# A nanobody against General stress protein 18

Target, General stress protein 18: MTENANQNAPLTGKTVAFLATNGVEQVELTSPWEAVIAAGATPVLVSPESGTITAMQSDWDHGESFDVNTTVKDAKAEDFDGLVMPGGTLNADAMRVNKDAQAFVRAFFEQHKPVAAICHAPWTLIEAGVVEGRRLTSYPSLKTDLKNAGAQWVDEEVVVDNGLTTSRSPDDLDAFNAKVVEELSEGKHEDQTA

Starting nanobody (both chains numbered sequentially): QVQLVESGGGSVQAGGSLRLSCAASGYTIAIHVMGWFRQAPGKEREGVAALRTRSGSTYYADSVKGRFTVSLDNAKNTVYLQMNSLKPEDTALYYCAASVYLYVISDDENYYNYWGQGTQVTVSA

Predicted structure:
């Protein structure tokens, strides 16, 4: 029988990295951020940028600007219990070619830690080389990219594969957030590998 | 994960000044906002001043504008409240608070995740 998590604060004492840069889809950052706070965790904004990042809303409208807690170059996966990667087309496109981001992401897989990615964020998972053989989803426009990278792409609002949680778009955030909290409370997954 | 320790409270006559300090320790990299609340005897706790730790944006309650100044020494992870022109109605237990919320600077205590134990300020007529 699986031991039940504390329903009020199942993530007490946990620290969660959120990897994002300019162009992040605002609600895909703020919604899971608030969900992990509500569950007792401490979120941290990790970015290639050192000052602030500006979010987008539906890829066309500027959203809020957010203060970066630490740069991805300075961040160490060892200091976090899990990783959340919001989408946004501009964010994901810039992120996927950042070598420090690729290494940071890959380290969570090597350490068997929960990773969650939504929307276009799986572009960075492709570049980090961690999707082959994985069952996952994404924003639909990434389907062929992910299949060509060796993933089993499925059209579901949330997919969990050995500590990797993925979802498609803001409409999926309720399901995404619930699984993010659940996977973080379970902790490491030995089959979560690079 | 974050601990907050206030200091600098005490007694002063009306018209005087005090400077409160709040030292943050532990996982302070996660903090986005630091602020001050106060609770007078028999009253609800109320927001006094707050600041976003990286951008420097500030908030002040109307009752303290022009008299109180909040500031931050990033190197020491210490927020200050300079209280000038003190009045008897400023008498209260003053709490330091910290928030990990991304974009909210607020007088609503529900947006603050960590709290100090408080330091007493007493202003005599």

Every structure and binding effect described here was computed, and however reasonable they look, none was measured.

## CDR2 and its neighbouring loops

The first step combined I31A in CDR1 with R54Q in CDR2, and computed binding went down sharply. In the starting design, the binder's I31 only grazed the target's N69, while R54 lay against the target's D67 and N69 and hydrogen-bonded to the backbone of V68. The variant could not be placed reliably, so its contacts offered no explanation. The starting design remained the parent, the best design so far and the basis for the next step.

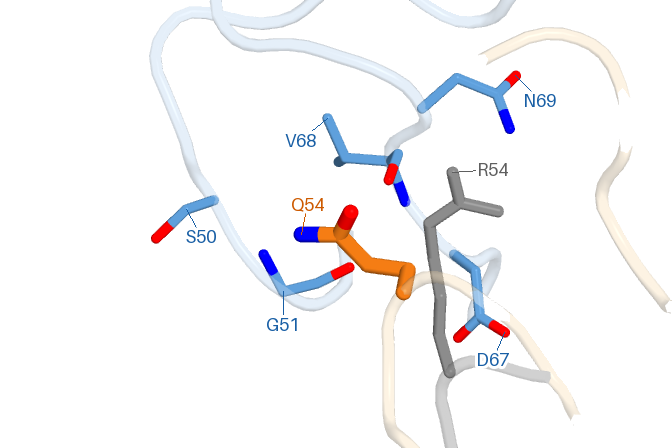
R54Q near the target's D67, V68 and N69, with the old side chain in gray, the new one in orange and target residues in blue. Throughout, dashed lines are the polar contacts of just the one model drawn; the text follows the consensus of the predictions, so the two can differ.

Next came S55R in CDR2, which outperformed the parent in silico. Serine had hardly reached the target's D67. Arginine rested against that aspartate, formed a salt bridge with it and hydrogen-bonded to the backbone of the target's S65. A long, positively charged side chain appeared to suit this acidic stretch of strand, and the variant became the parent.

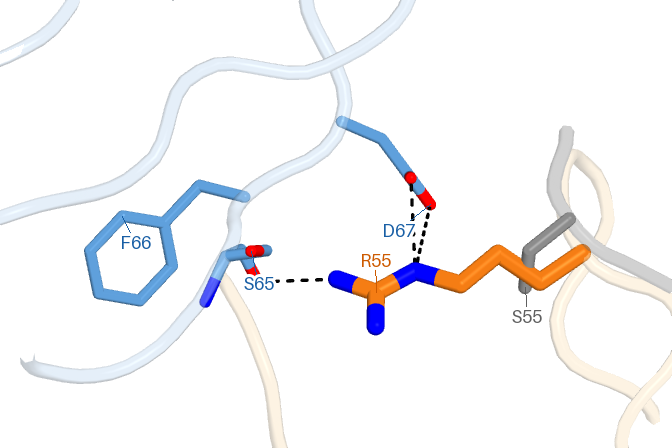
S55R beside the target's S65, F66 and D67.

With R55I and the CDR3 replacement L102N, the modelled interaction got weaker. Isoleucine gave up the arginine's salt bridge and hydrogen bond, only brushing the target's T52 and D67. Asparagine kept the leucine's contacts with the target's W33 and F66, lost L29 and added a hydrogen bond to the D67 backbone. New hydrogen bonds also ran from the binder's R52 to the target's S65 backbone and from the binder's Y103 to the target's E34, apparently without making up for the losses.

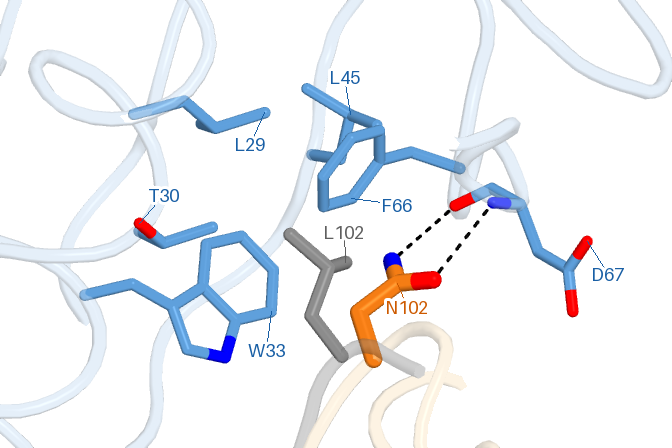
L102N among the target's L29, T30, W33 and F66.

I31L in CDR1 together with Y103F in CDR3 came out far behind in the prediction. The binder's I31 had been marginal at the interface, while Y103 had leaned on the target's T30 and F66. Both replacements were chemically conservative, one rearranging a branched side chain and the other removing a hydroxyl. Yet no dependable binding mode emerged, and the cause could not be assigned to either.

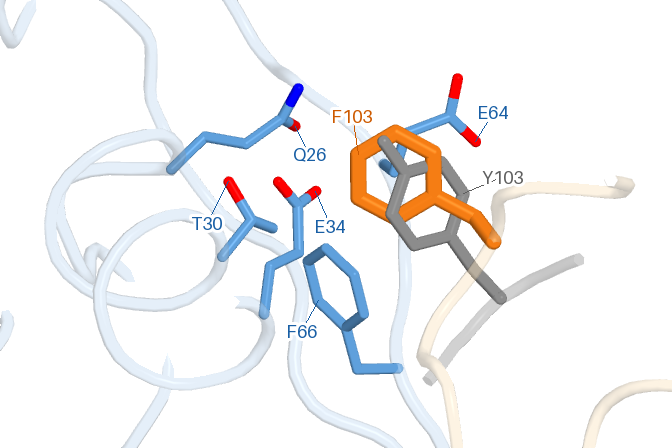
Y103F near the target's T30, E34, E64 and F66.

## Along the target's strands and loops

I29K in CDR1 made a much poorer predicted binder. The backbone hydrogen bond to the target's N69 survived, but lysine lost the isoleucine's close contact with that residue. A compact hydrophobic side chain probably fitted against this target loop better than a flexible, charged one.

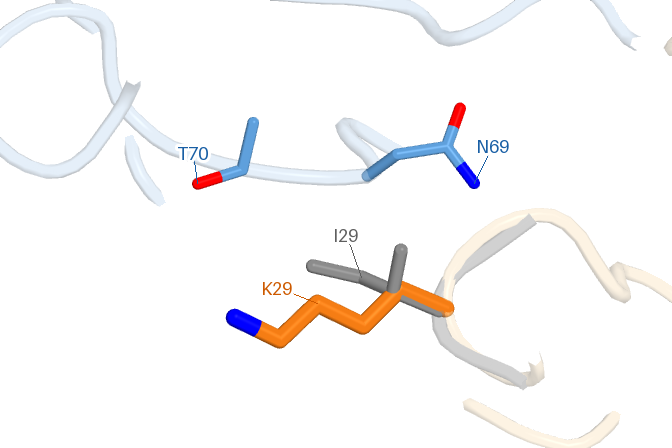
I29K next to the target's N69 and T70.

Computed binding also fell steeply with R55Y. Tyrosine settled against the target's G51, T52 and D67 and hydrogen-bonded to the T52 backbone, but the arginine's salt bridge to D67 and hydrogen bond to S65 were gone. Farther off, the binder's Y101 lost contact with the target's E34. Covering surface with an aromatic ring seemed a poor substitute for pairing charges here.

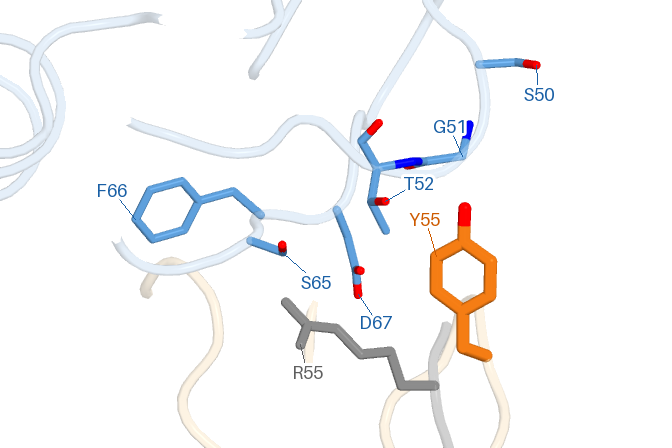
R55Y with the target's G51, T52, S65 and D67.

A30N in CDR1 underperformed by a wide margin in silico. The alanine had sat in light contact with the target's T42, P43, V44 and N69. Asparagine may have been too bulky or too polar for that spot, although the variant's placement was too uncertain to show it.

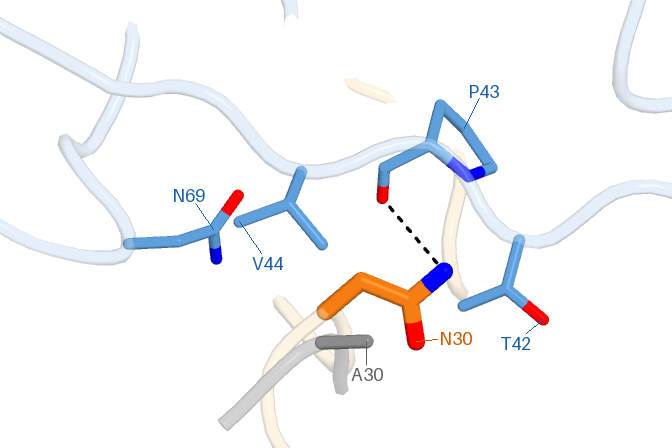
A30N facing the target's T42, P43, V44 and N69.

## CDR3 and the loops beside it

The modelled interaction became far weaker with L102K. The binder's leucine had nestled against L29 and W33 on a target helix and F66 on a target strand. No trustworthy complex was predicted for lysine, but putting a charge into such a hydrophobic patch would be expected to cost binding.

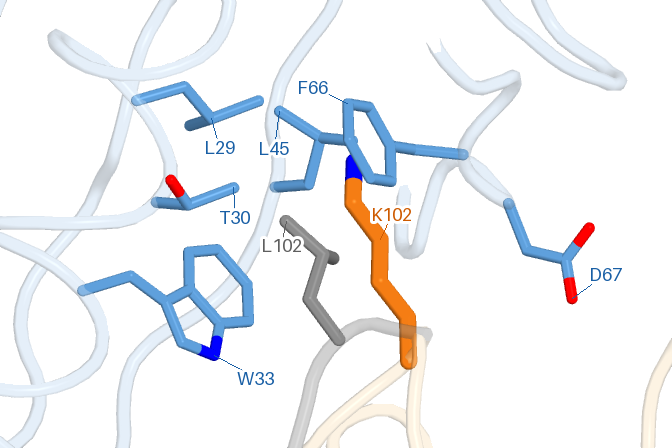
L102K, with the variant overlaid on the earlier design's pose, among the target's L29, W33 and F66.

Pairing A30S with R55S left the design far behind in the prediction. The binder's S30 skimmed the target's T42, P43 and N69 much as alanine had, though it no longer reached V44. Returning to S55 removed the arginine's bonds to the target's D67 and S65, even as the binder's R52 picked up a hydrogen bond to the S65 backbone. Undoing the earlier gain probably explained part of the drop, and A30S may have added to it.

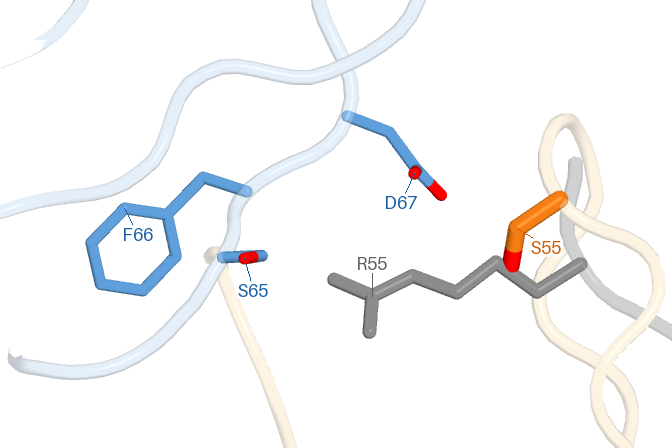
R55S alongside the target's S65, F66 and D67.

When R55S was instead combined with H32I in CDR1, computed binding again went down a long way. The binder's H32 had lain against the target's D67 and hydrogen-bonded to N69, which an isoleucine side chain cannot do. Losing polar groups at both positions may have loosened the hold on this region, but the variant gave no reliable structure to inspect.

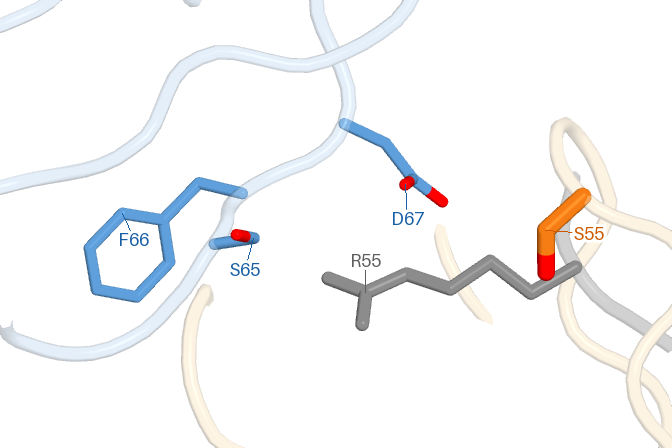
R55S by the target's strand residues S65, F66 and D67.

H32I with Y101R in CDR3 gave a poorer predicted binder. Isoleucine made only glancing contact with the target's W33, D67 and N69, and the hydrogen bond to N69 disappeared. Where tyrosine had rested on the target's E34 and I37, arginine formed a salt bridge with E34 but left I37. The binder's L102 also gained contact with the target's T30. Whatever those additions were worth, the pair was a net loss.

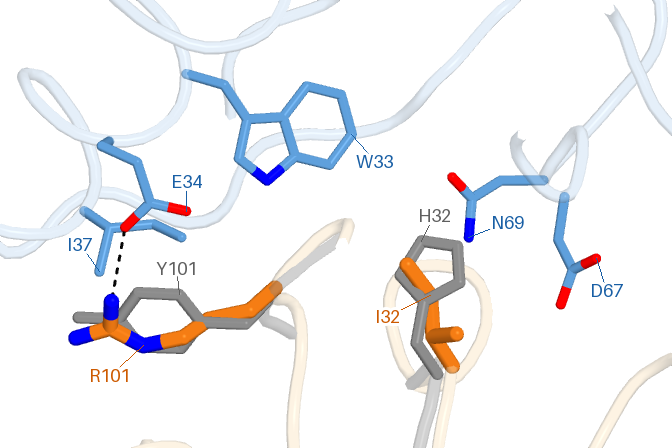
Y101R and H32I with the target's W33, E34, I37, D67 and N69.

R52L in CDR2 plus L102H underperformed the parent heavily in silico. The first removed the side chain that bridged binder position 52 to the target's D67, and the second put a polar ring into the patch formed by the target's L29, W33 and F66. Either could have been costly, and with no credible placement of the variant, the contacts could not separate them.

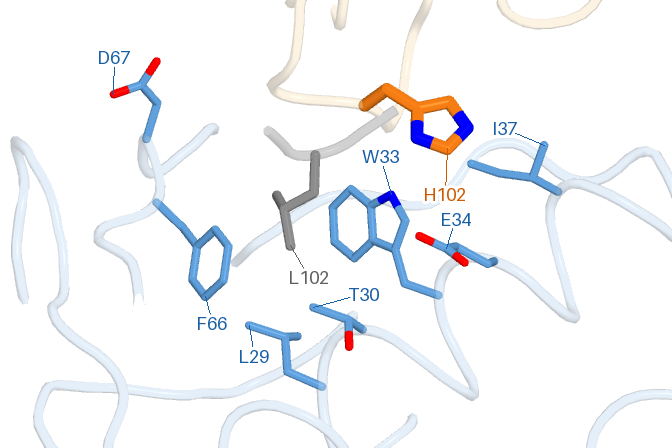
L102H, with the variant superimposed on the earlier design's pose, near the target's L29, W33 and F66.

The next step joined H32Q to Y101R, and the design came out ahead in the prediction. Glutamine preserved the histidine's hydrogen bond to the target's N69 and added one to the D67 backbone. R101 formed the salt bridge with the target's E34, this time staying against I37. Elsewhere, the binder's R54 gained a hydrogen bond to the target's N69 backbone, and L102 reached the target's T30.

This design differed from the H32I and Y101R variant only at position 32, so glutamine was favored over isoleucine there, probably because its amide can hydrogen-bond. The separate worth of Y101R stayed unknown. Both replacements were carried into the new parent.

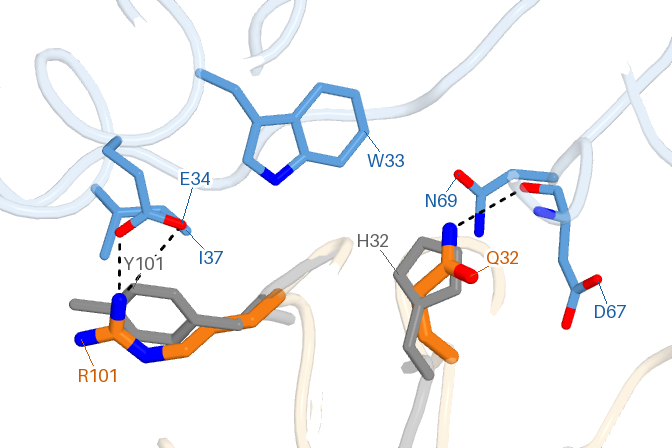
H32Q and Y101R with the target's W33, E34, I37, D67 and N69.

## Around the target's T42

Y114M, at the end of CDR3, left computed binding essentially unchanged. Tyrosine had hydrogen-bonded to the target's T42, whereas methionine made no lasting contact. That bond apparently contributed little, and the parent kept its tyrosine.

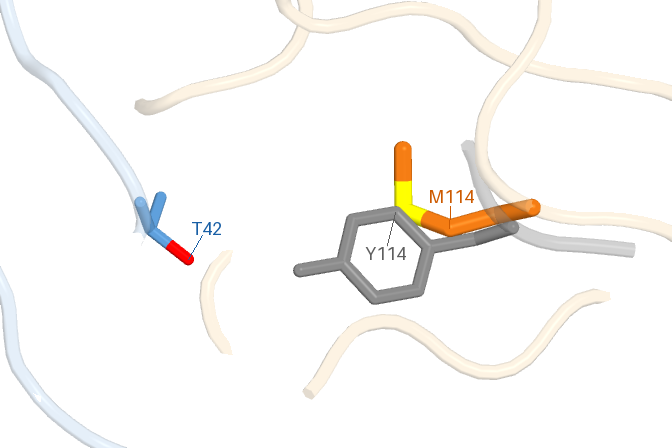
Y114M near the target's T42.

The modelled interaction weakened with Y27F in CDR1 and R55P. Phenylalanine retained the tyrosine's contacts with the target's T15, T42 and V44 and extended to F80. Proline lost the contacts with the target's T52 and D67 that R55 made in this parent. That loss, perhaps with a stiffer CDR2 backbone, was the likelier cause, though neither replacement was tested alone.

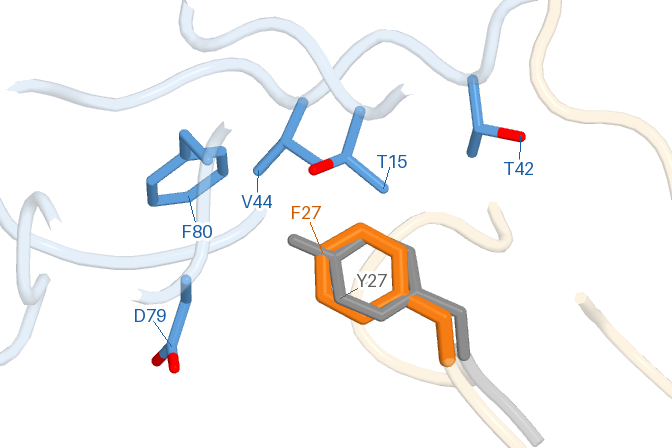
Y27F against the target's T15, T42, V44 and F80.

## The target's E64 and N69

Two CDR3 replacements, Y103R and S106Y, produced a better predicted binder. In this parent, Y103 only brushed the target's E64. Arginine lay along the target's T30 and E64 and formed a salt bridge with the glutamate. Position 106 had no persistent target contact as either serine or tyrosine. The new charge pair was the visible change, but an indirect effect of Y106 on the loop could not be excluded. Both went into the new parent.

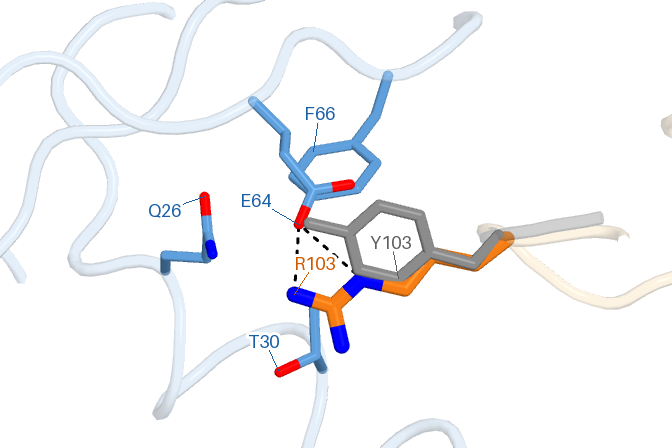
Y103R between the target's T30, E64 and F66.

Computed binding went down with I29A. Alanine kept the backbone hydrogen bond to the target's N69 but lost the isoleucine's contact with T70. As with lysine earlier, the backbone bond alone seemed insufficient without a hydrophobic side chain large enough to meet the loop.

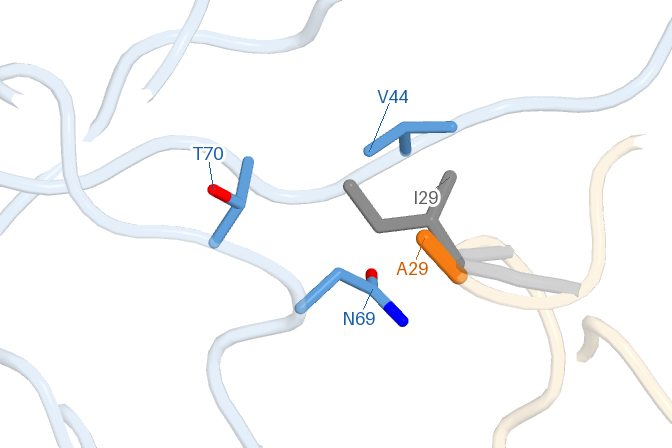
I29A beside the target's V44, N69 and T70.

R54Q with R103L finished about level with the parent in the prediction. Glutamine stayed against the target's D67 but lost the arginine's contact and hydrogen bond with N69. Leucine gave up the target's T30 and the E64 salt bridge, lying against E64 and F66 instead. The binder's R55 regained its hydrogen bond to the target's S65 backbone, while R101 slipped off the target's I37. Neither replaced arginine seemed indispensable in this setting, though gains and losses may have cancelled. The parent was retained.

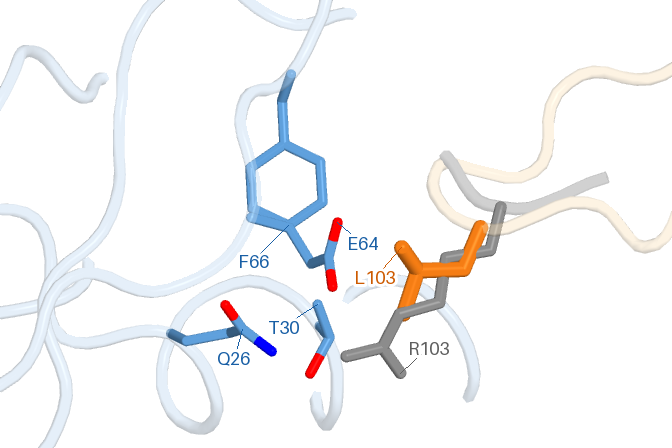
R103L near the target's T30, E64 and F66.

## The whole interface

The best design carried H32Q, S55R, Y101R, Y103R and S106Y. It far outperformed the starting nanobody in silico, and its interface was predicted with confidence.

Final sequence: QVQLVESGGGSVQAGGSLRLSCAASGYTIAIQVMGWFRQAPGKEREGVAALRTRRGSTYYADSVKGRFTVSLDNAKNTVYLQMNSLKPEDTALYYCAASVRLRVIYDDENYYNYWGQGTQVTVSA

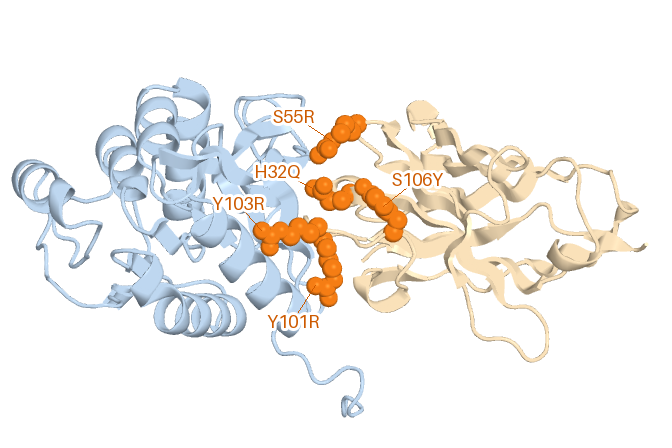
The final complex, with the target in pale blue, the binder in pale orange and side chains that differ from the start as orange spheres.

The predictions favored positive charge opposite the target's acidic residues. The binder's R52 and R55 both paired with the target's D67, with the clearest evidence for arginine at 55. The binder's R101 met the target's E34 and its R103 met E64, although neither was tested alone and position 103 also accepted leucine alongside R54Q.

Around the target's N69 and T70, the models preferred a hydrogen-bonding glutamine at binder position 32, a hydrophobic isoleucine at 29 and a small alanine at 30. Leucine at binder position 102 suited the patch of target L29, W33 and F66, and an aromatic ring at 27 covered the target's T15, T42 and V44. The tyrosine at binder position 114 mattered little.

For predicted binding, the changes to avoid were charged or polar side chains at 102, lysine or alanine at 29, larger polar residues at 30, isoleucine at 32 and the loss of arginine at 55.